# Reading a nanobody interface through its side-chain swaps

The target was the antitoxin component of a Bacteroidaceae toxin-antitoxin system, a ribbon-helix-helix domain protein.

Target sequence: MAKIIEYKTLKKRIVRAISKGNHSTKYIIEAVECELQYRDFCRAIAELQCEGIVSYSDELEGYYLTK

Starting nanobody (VHH) sequence: QVQLQESGGGLVQAGGSLRLSCAASGTTISTINIGWYRQAPGKQREWVAGILSDGSIRYADFVKGRFTISRDNAKNTVFLQMNSLKPEDTAVYYCNRLDRGISLGGSPWGKGTQVTVSS

A model of the two together, with the target as the first chain:
Amino acid sequence: MAKIIEYKTLKKRIVRAISKGNHSTKYIIEAVECELQYRDFCRAIAELQCEGIVSYSDELEGYYLTK
Amino acid sequence: QVQLQESGGGLVQAGGSLRLSCAASGTTISTINIGWYRQAPGKQREWVAGILSDGSIRYADFVKGRFTISRDNAKNTVFLQMNSLKPEDTAVYYCNRLDRGISLGGSPWGKGTQVTVSS
């Protein structure tokens, strides 16, 4: 049975996954294990971007930590 | 699939107002997270404002209450009302998904809409 990750924990895990070198959406979702929470992932990544924590690189085709 | 088209830019005097539009096709605007960005010549593109699918709204600090983002679901459009414009607001304004890396190939940038604020 798939486990639903609490939203604040999901955001933290996304940041951690990116810090470990998972840059593509596919790899981040796999590393966090949030395949069943696609809408929550989209909201979380958008919020992290608005907060200045995460950015997206067209060149790398992936997310990175802004600072 | 999802296409976003910017419009509403122009030339205005300092202190003036403009309303930018981001019209969506290929999806329902209320199901995606949309942001406005801007890029001045020789500068990096920067985030301006965002509206999430649930209606939550965020602004960059430099906005300081001068801009208002809104969404009209009947028109499938996101707006950026820009008031008290300053010459430093001169840029090409773009809208895009805040979660740009979700689909293969990302979410490519549109042509943008030029905003020019004269002193």

Residues are numbered sequentially along each chain, not by an antibody scheme. Every structure and binding outcome here is a computed prediction, with no measured affinity behind it.

The site centered on a helical stretch of the target, with basic Arg39 and Arg43 toward one end, small Cys42 and Ala46 in the middle, and Glu47, Gln49, Cys50 and Glu51 toward the other. A neighboring patch included target Thr25, the strand residues Tyr56, Glu61 and Tyr63, and the loop residue Asp58. The binder's CDR1 and CDR2 met the helix, while CDR3 spanned both regions, with support from framework residues.

Each design was built on, and compared with, the best one so far, called the template.

## 1. p.Leu52Asn

The CDR2 swap p.Leu52Asn was predicted to impair binding. Binder Leu52 had rested against target Arg43 and Glu47, and with asparagine the complex could not be modelled reliably. Charged residues have nonpolar stems that a leucine can cover, and a shorter, polar amide probably did that job poorly. The template was unchanged.

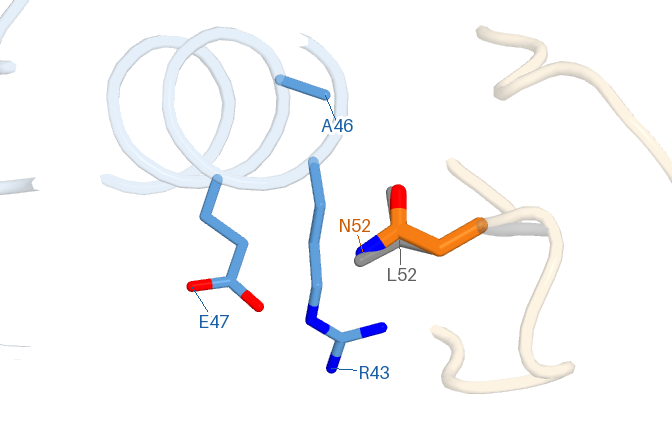
The p.Leu52Asn variant is overlaid on the template's pose near target Arg43, Ala46 and Glu47, with the old side chain gray, the new one orange and target residues blue. Dashes in these pictures mark polar contacts in a single prediction; some don't hold up in repeat predictions, and the text doesn't count them.

## 2. p.Leu52Gly

With p.Leu52Gly, the design scored below the template and was set aside. Glycine left no side chain to lie against target Arg43 and Glu47, and again no dependable binding arrangement emerged. Both replacements removed nonpolar bulk, suggesting that this was what leucine supplied.

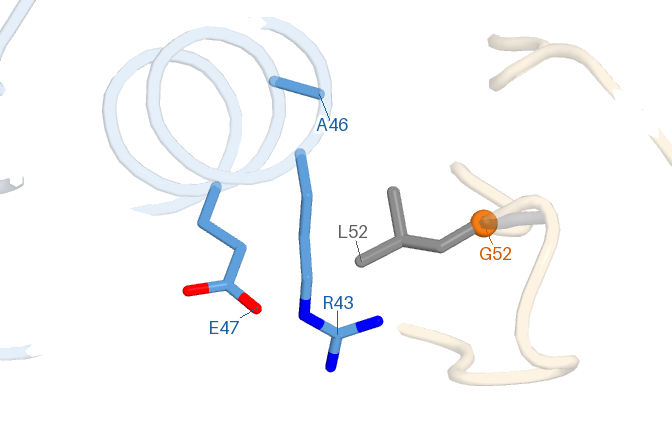
The p.Leu52Gly variant is overlaid on the template's pose beside target Arg43, Ala46 and Glu47.

## 3. p.Ser56Ala

In CDR2, p.Ser56Ala was expected to help greatly, and this design became the template. Serine and alanine both only grazed target Arg43, so the local contacts did not explain the gain. Elsewhere, binder Leu52 picked up packing against target Ala46, and binder Ile102 against target Thr25. Removing the hydroxyl may have let the nanobody settle more closely.

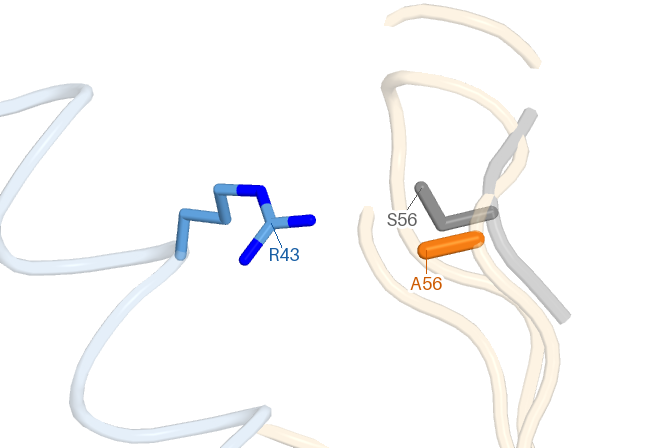
The p.Ser56Ala swap is shown with target Arg43.

## 4. p.Ser53Asp

The design carrying p.Ser53Asp, also in CDR2, was expected to be a stronger binder. Serine had made no lasting contact with the target, whereas aspartate formed salt bridges with target Arg39 and Arg43. These arginines lay one helical turn apart, so a carboxylate could reach both, a plausible source of the gain. Asp53 was carried forward.

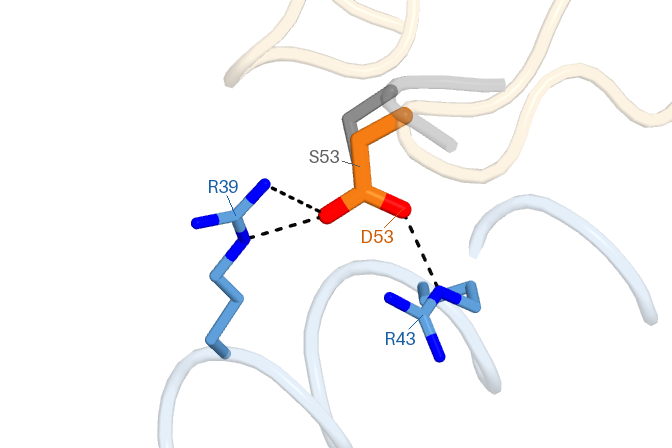
The p.Ser53Asp swap is shown with target Arg39 and Arg43.

## 5. p.Asp54Gln

Next door, p.Asp54Gln left predicted binding about the same. Binder Asp54 had both packed against target Arg43 and paired with its charge; glutamine kept only the packing. The salt bridge seemed dispensable, perhaps because binder Asp53 already engaged that arginine. The template retained Asp54.

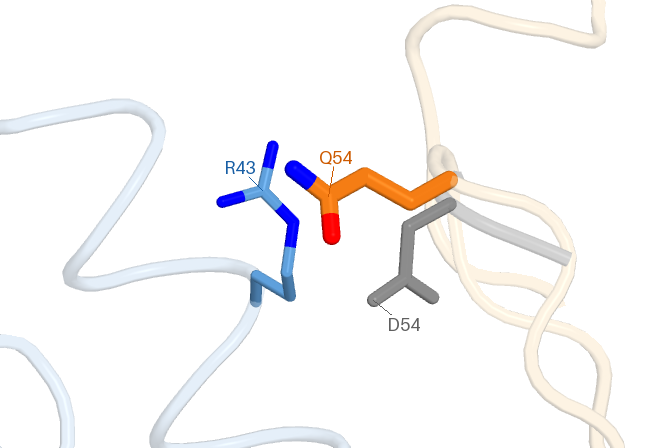
The p.Asp54Gln swap is shown with target Arg43.

## 6. p.Arg100Thr

The CDR3 swap p.Arg100Thr was predicted to impair binding severely and was rejected. Binder Arg100 had lain against target Tyr56 and formed a salt bridge with target Asp58. The threonine design could not be placed with confidence. Arginine combines a long packing surface with a positive tip, and short, neutral threonine presumably could not replace that combination.

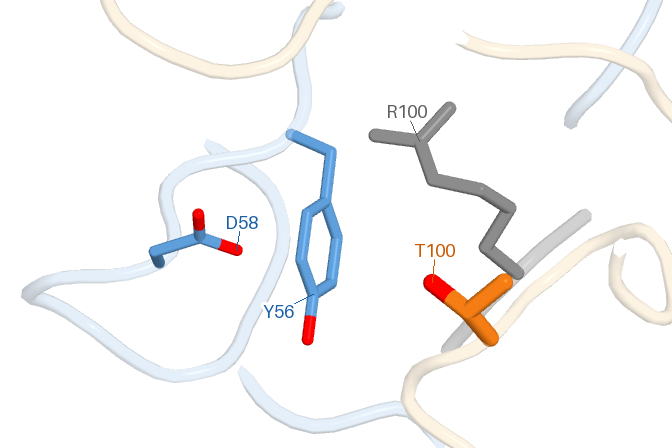
The p.Arg100Thr swap is shown with target Tyr56 and Asp58.

## 7. p.Leu52Val and p.Asp99Tyr

Together, p.Leu52Val in CDR2 and p.Asp99Tyr in CDR3 scored far below the template, which stayed in place. Binder Leu52 had covered target Arg43, Ala46 and Glu47, while binder Asp99 touched target Cys42. The new design had no trustworthy pose. Valine may have been too short, or tyrosine too bulky, but neither swap was tried alone.

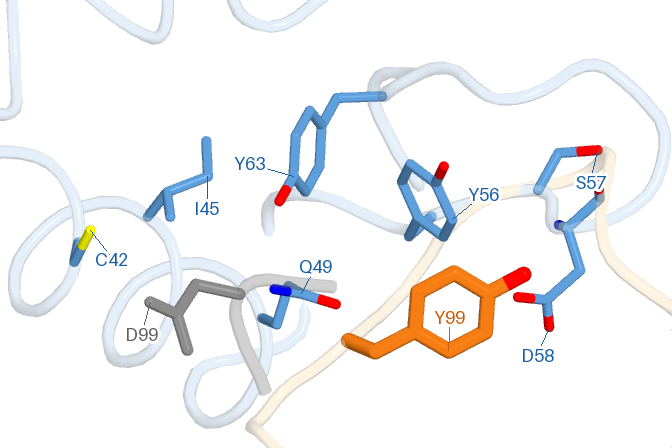
The p.Asp99Tyr swap is overlaid on the template's pose among target Cys42, Ile45, Gln49, Tyr56, Ser57, Asp58 and Tyr63.

## 8. p.Arg58His

The CDR2 swap p.Arg58His was predicted to improve binding, and it joined the template. Binder Arg58 had formed salt bridges with target Glu47 and Glu51 and packed against Cys50. Histidine gave up the charge pairs and rested on Glu47 and Cys50. Exposed salt bridges can contribute little, because water competes for the charges and a long side chain must be immobilized. A compact ring may simply have fitted better.

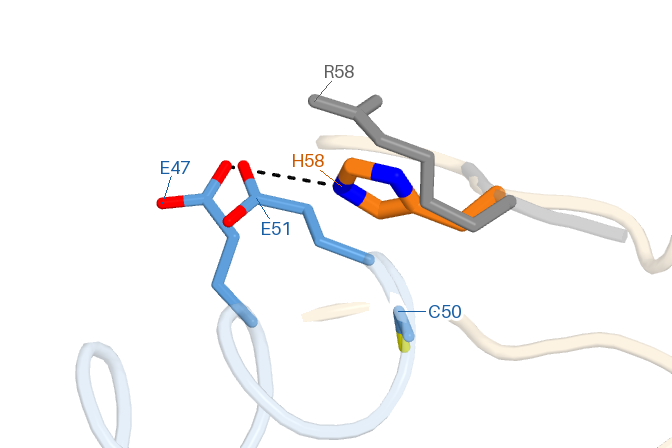
The p.Arg58His swap is shown with target Glu47, Cys50 and Glu51.

## 9. p.Asp53Pro

A much weaker binder was expected from p.Asp53Pro, so the template kept its aspartate. Proline lost the salt bridges to target Arg39 and Arg43 and found no steady partner. Other packing disappeared too: binder Leu52 with target Ala46, binder Asp54 with target Arg43, and binder Asp99 with target Cys42. Beyond removing the charge, proline's constrained backbone may have distorted CDR2.

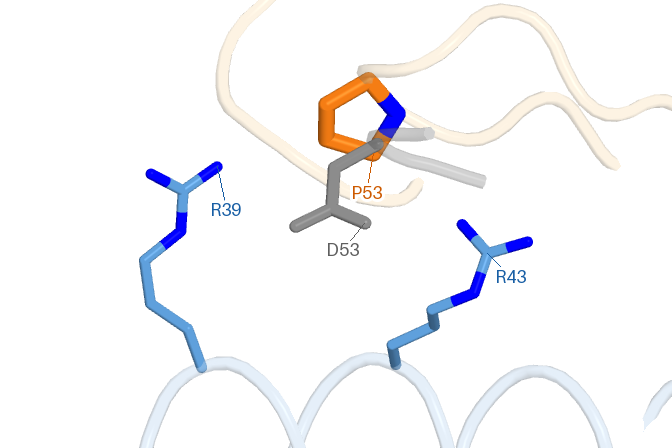
The p.Asp53Pro swap is shown with target Arg39 and Arg43.

## 10. p.Asn33Tyr and p.Arg100Ile

Pairing p.Asn33Tyr in CDR1 with p.Arg100Ile in CDR3 was expected to hurt badly, and neither was kept. Binder Asn33 had hydrogen-bonded to the backbone of target Cys42 and packed against Ala46. Tyrosine instead bonded to the backbone of target Arg39 and lay against Arg39 and Cys42. Binder Ile100 still touched target Tyr56 and gained a backbone hydrogen bond to Tyr63, but could not pair with Asp58.

The nanobody also shifted, bringing its Trp47 against target Gln49 and ending the packing of its Asp54 on target Arg43. Either the larger ring or the missing charge could have been responsible.

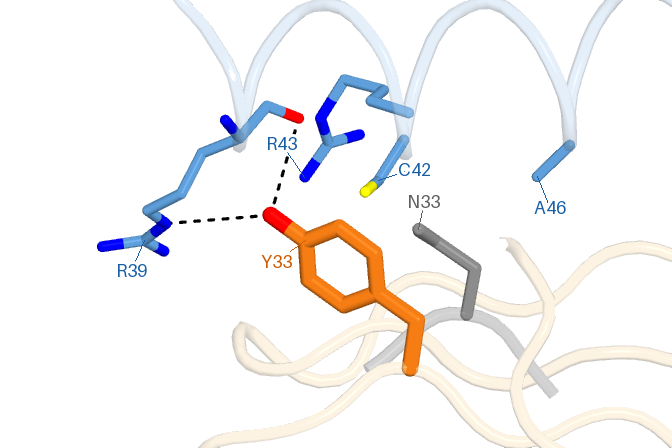
The p.Asn33Tyr swap is shown with target Arg39, Cys42, Arg43 and Ala46.

## 11. p.Asn33Asp

On its own, p.Asn33Asp scored far below the template and was discarded. Where binder Asn33 had met the target's Cys42 backbone and Ala46, aspartate gave no reliable model of the complex. The two side chains are almost the same size, but asparagine can donate a hydrogen bond to a backbone carbonyl. Charged aspartate cannot, and would probably be costly to bury there.

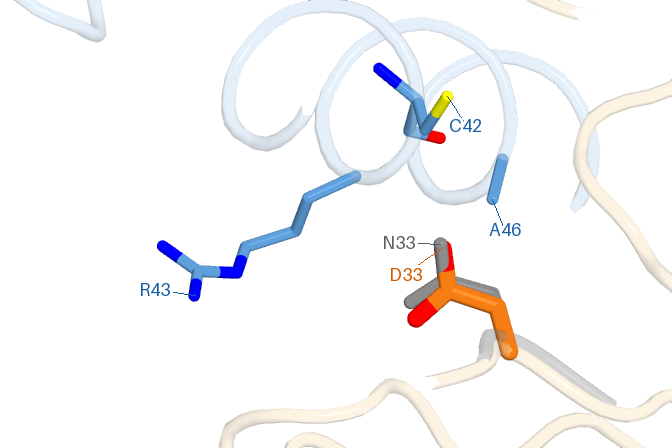
The p.Asn33Asp variant is overlaid on the template's pose near target Cys42, Arg43 and Ala46.

## 12. p.Leu98Tyr

In CDR3, p.Leu98Tyr was predicted to impair binding sharply, leaving the template as it was. Binder Leu98 had nestled against target Ala46 and Cys50, with its backbone hydrogen-bonded to Gln49. With tyrosine, the pose became uncertain. This small nonpolar patch appeared to suit leucine's shape, and a long, rigid ring may not have fitted.

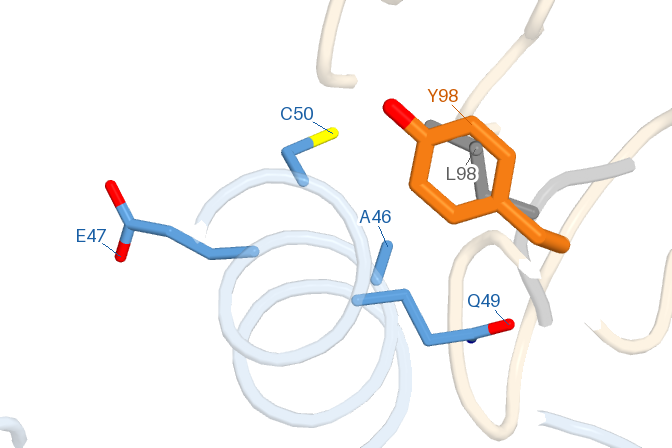
The p.Leu98Tyr variant is overlaid on the template's pose near target Ala46, Glu47, Gln49 and Cys50.

## 13. p.Gly101Ser

The design with p.Gly101Ser in CDR3 scored about level with the template. Glycine had used its backbone to hydrogen-bond with target Thr25 and Tyr63. Serine instead packed against Thr25 and bonded to target Tyr38, while binder Arg100 took up a backbone bond to Tyr63. The position had room for a side chain, but the exchange of contacts apparently evened out, and glycine stayed.

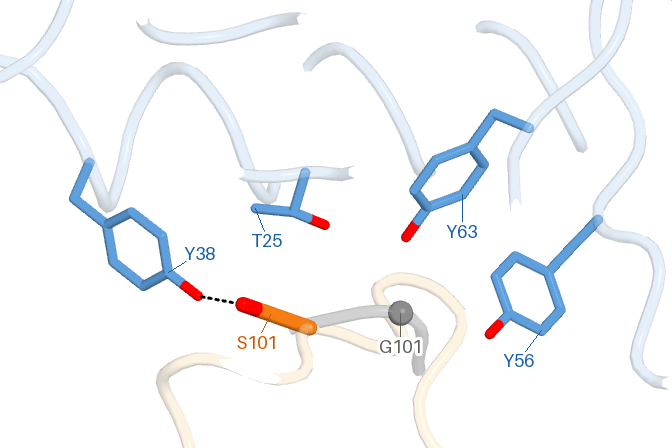
The p.Gly101Ser swap is shown with target Thr25, Tyr38, Tyr56 and Tyr63.

## 14. p.Asp53Thr and p.Asp54Gln

Combining p.Asp53Thr with p.Asp54Gln was expected to give a far weaker binder, and the pair was dropped. Binder Thr53 had no stable contact to replace the salt bridges with target Arg39 and Arg43. Binder Gln54 touched Arg43 without pairing with its charge, and binder Leu52 lost its packing there. Since p.Asp54Gln alone had been neutral in design 5, suspicion fell on position 53, although removing both neighboring acids may have compounded the loss.

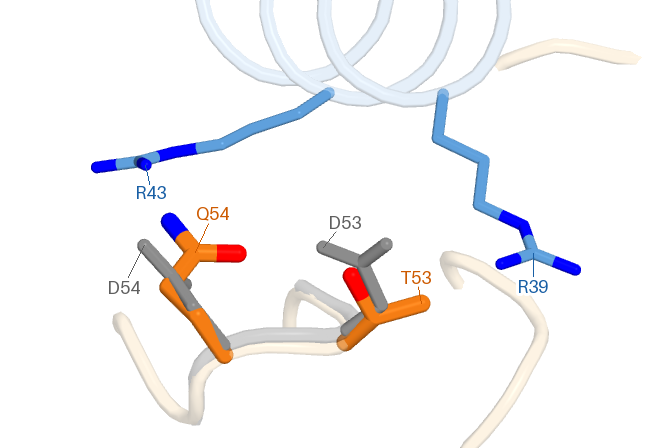
The p.Asp53Thr and p.Asp54Gln swaps are shown with target Arg39 and Arg43.

## 15. p.Asp54Gln and p.Gly101Asp

Combining p.Asp54Gln with p.Gly101Asp was expected to help, and both entered the template. Binder Gln54 again kept the packing on target Arg43 without the salt bridge. In place of glycine's backbone bonds to target Thr25 and Tyr63, binder Asp101 packed against Thr25 and hydrogen-bonded to its backbone and side chain, as well as to target Tyr56. Binder Arg100 gained a backbone bond to target Tyr63, and binder Ile102 reached target Glu61.

A carboxylate readily accepts hydrogen bonds from hydroxyls and backbone amides, which could explain an advantage over both glycine and serine. The earlier neutral result for Gln54 pointed toward Asp101 as the source of the gain, though Asp101 was never tested alone.

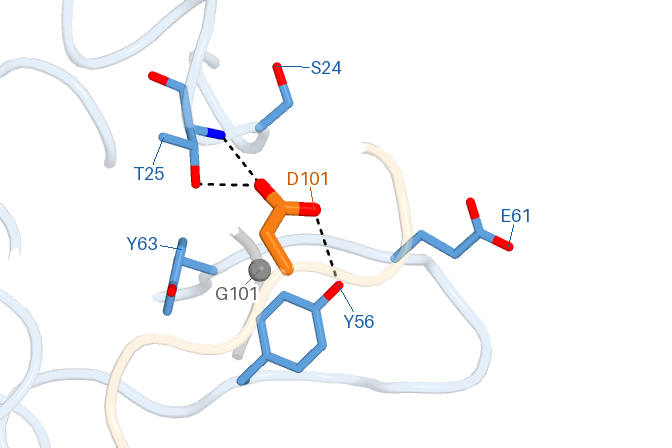
The p.Gly101Asp swap is shown with target Ser24, Thr25, Tyr56, Glu61 and Tyr63.

## 16. p.Asp53Tyr and p.Leu98Asn

The design with p.Asp53Tyr and p.Leu98Asn scored far below the template and was not adopted. No convincing pose was found. Tyrosine removed the charge facing target Arg39 and Arg43, while asparagine put a polar group where leucine had covered target Ala46 and Cys50. Both were plausible liabilities, and their effects could not be separated.

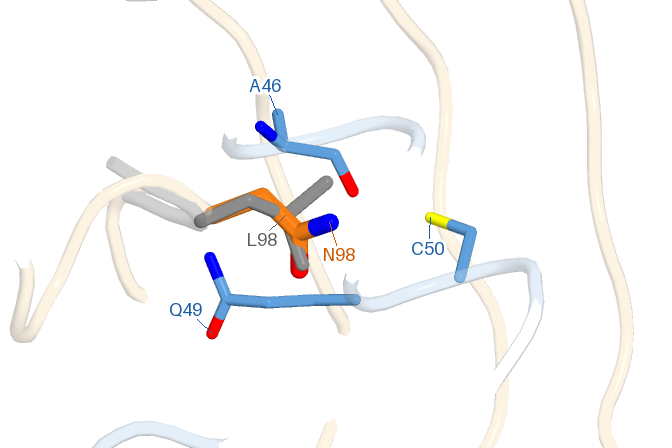
The p.Leu98Asn swap is overlaid on the template's pose near target Ala46, Gln49 and Cys50.

## What this target favored

Design 15 was the best overall, carrying p.Ser53Asp, p.Asp54Gln, p.Ser56Ala, p.Arg58His and p.Gly101Asp. It was expected to be a much stronger binder than the starting nanobody, and its interface was modelled with confidence.

Final nanobody sequence: QVQLQESGGGLVQAGGSLRLSCAASGTTISTINIGWYRQAPGKQREWVAGILDQGAIHYADFVKGRFTISRDNAKNTVFLQMNSLKPEDTAVYYCNRLDRDISLGGSPWGKGTQVTVSS

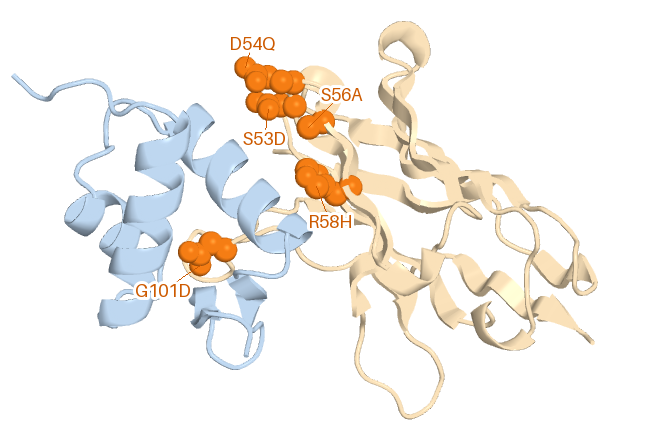
The final complex is shown with the target pale blue, the binder pale orange and the side chains that differ from the start as orange spheres.

Along the target helix, the predictions favored leucines at binder positions 52 and 98, covering Ala46, Glu47 and Cys50 between them, and a small hydrogen-bond donor, Asn33, facing the Cys42 backbone. They favored an acid at binder position 53 for target Arg39 and Arg43, after which position 54 could be neutral. Alanine was preferred to serine at binder position 56, and histidine to arginine at 58.

On the neighboring patch, they favored the long, positive binder Arg100 against target Tyr56 and Asp58, and probably a carboxylate at binder position 101 for target Thr25 and Tyr56. Binder Ile102 and the framework residues Trp47 and Trp109 also made contacts, but were never varied.

The predictions argued against shrinking binder Leu52, putting an aromatic ring at 98, making position 33 acidic, or giving up the charges at 53 and 100.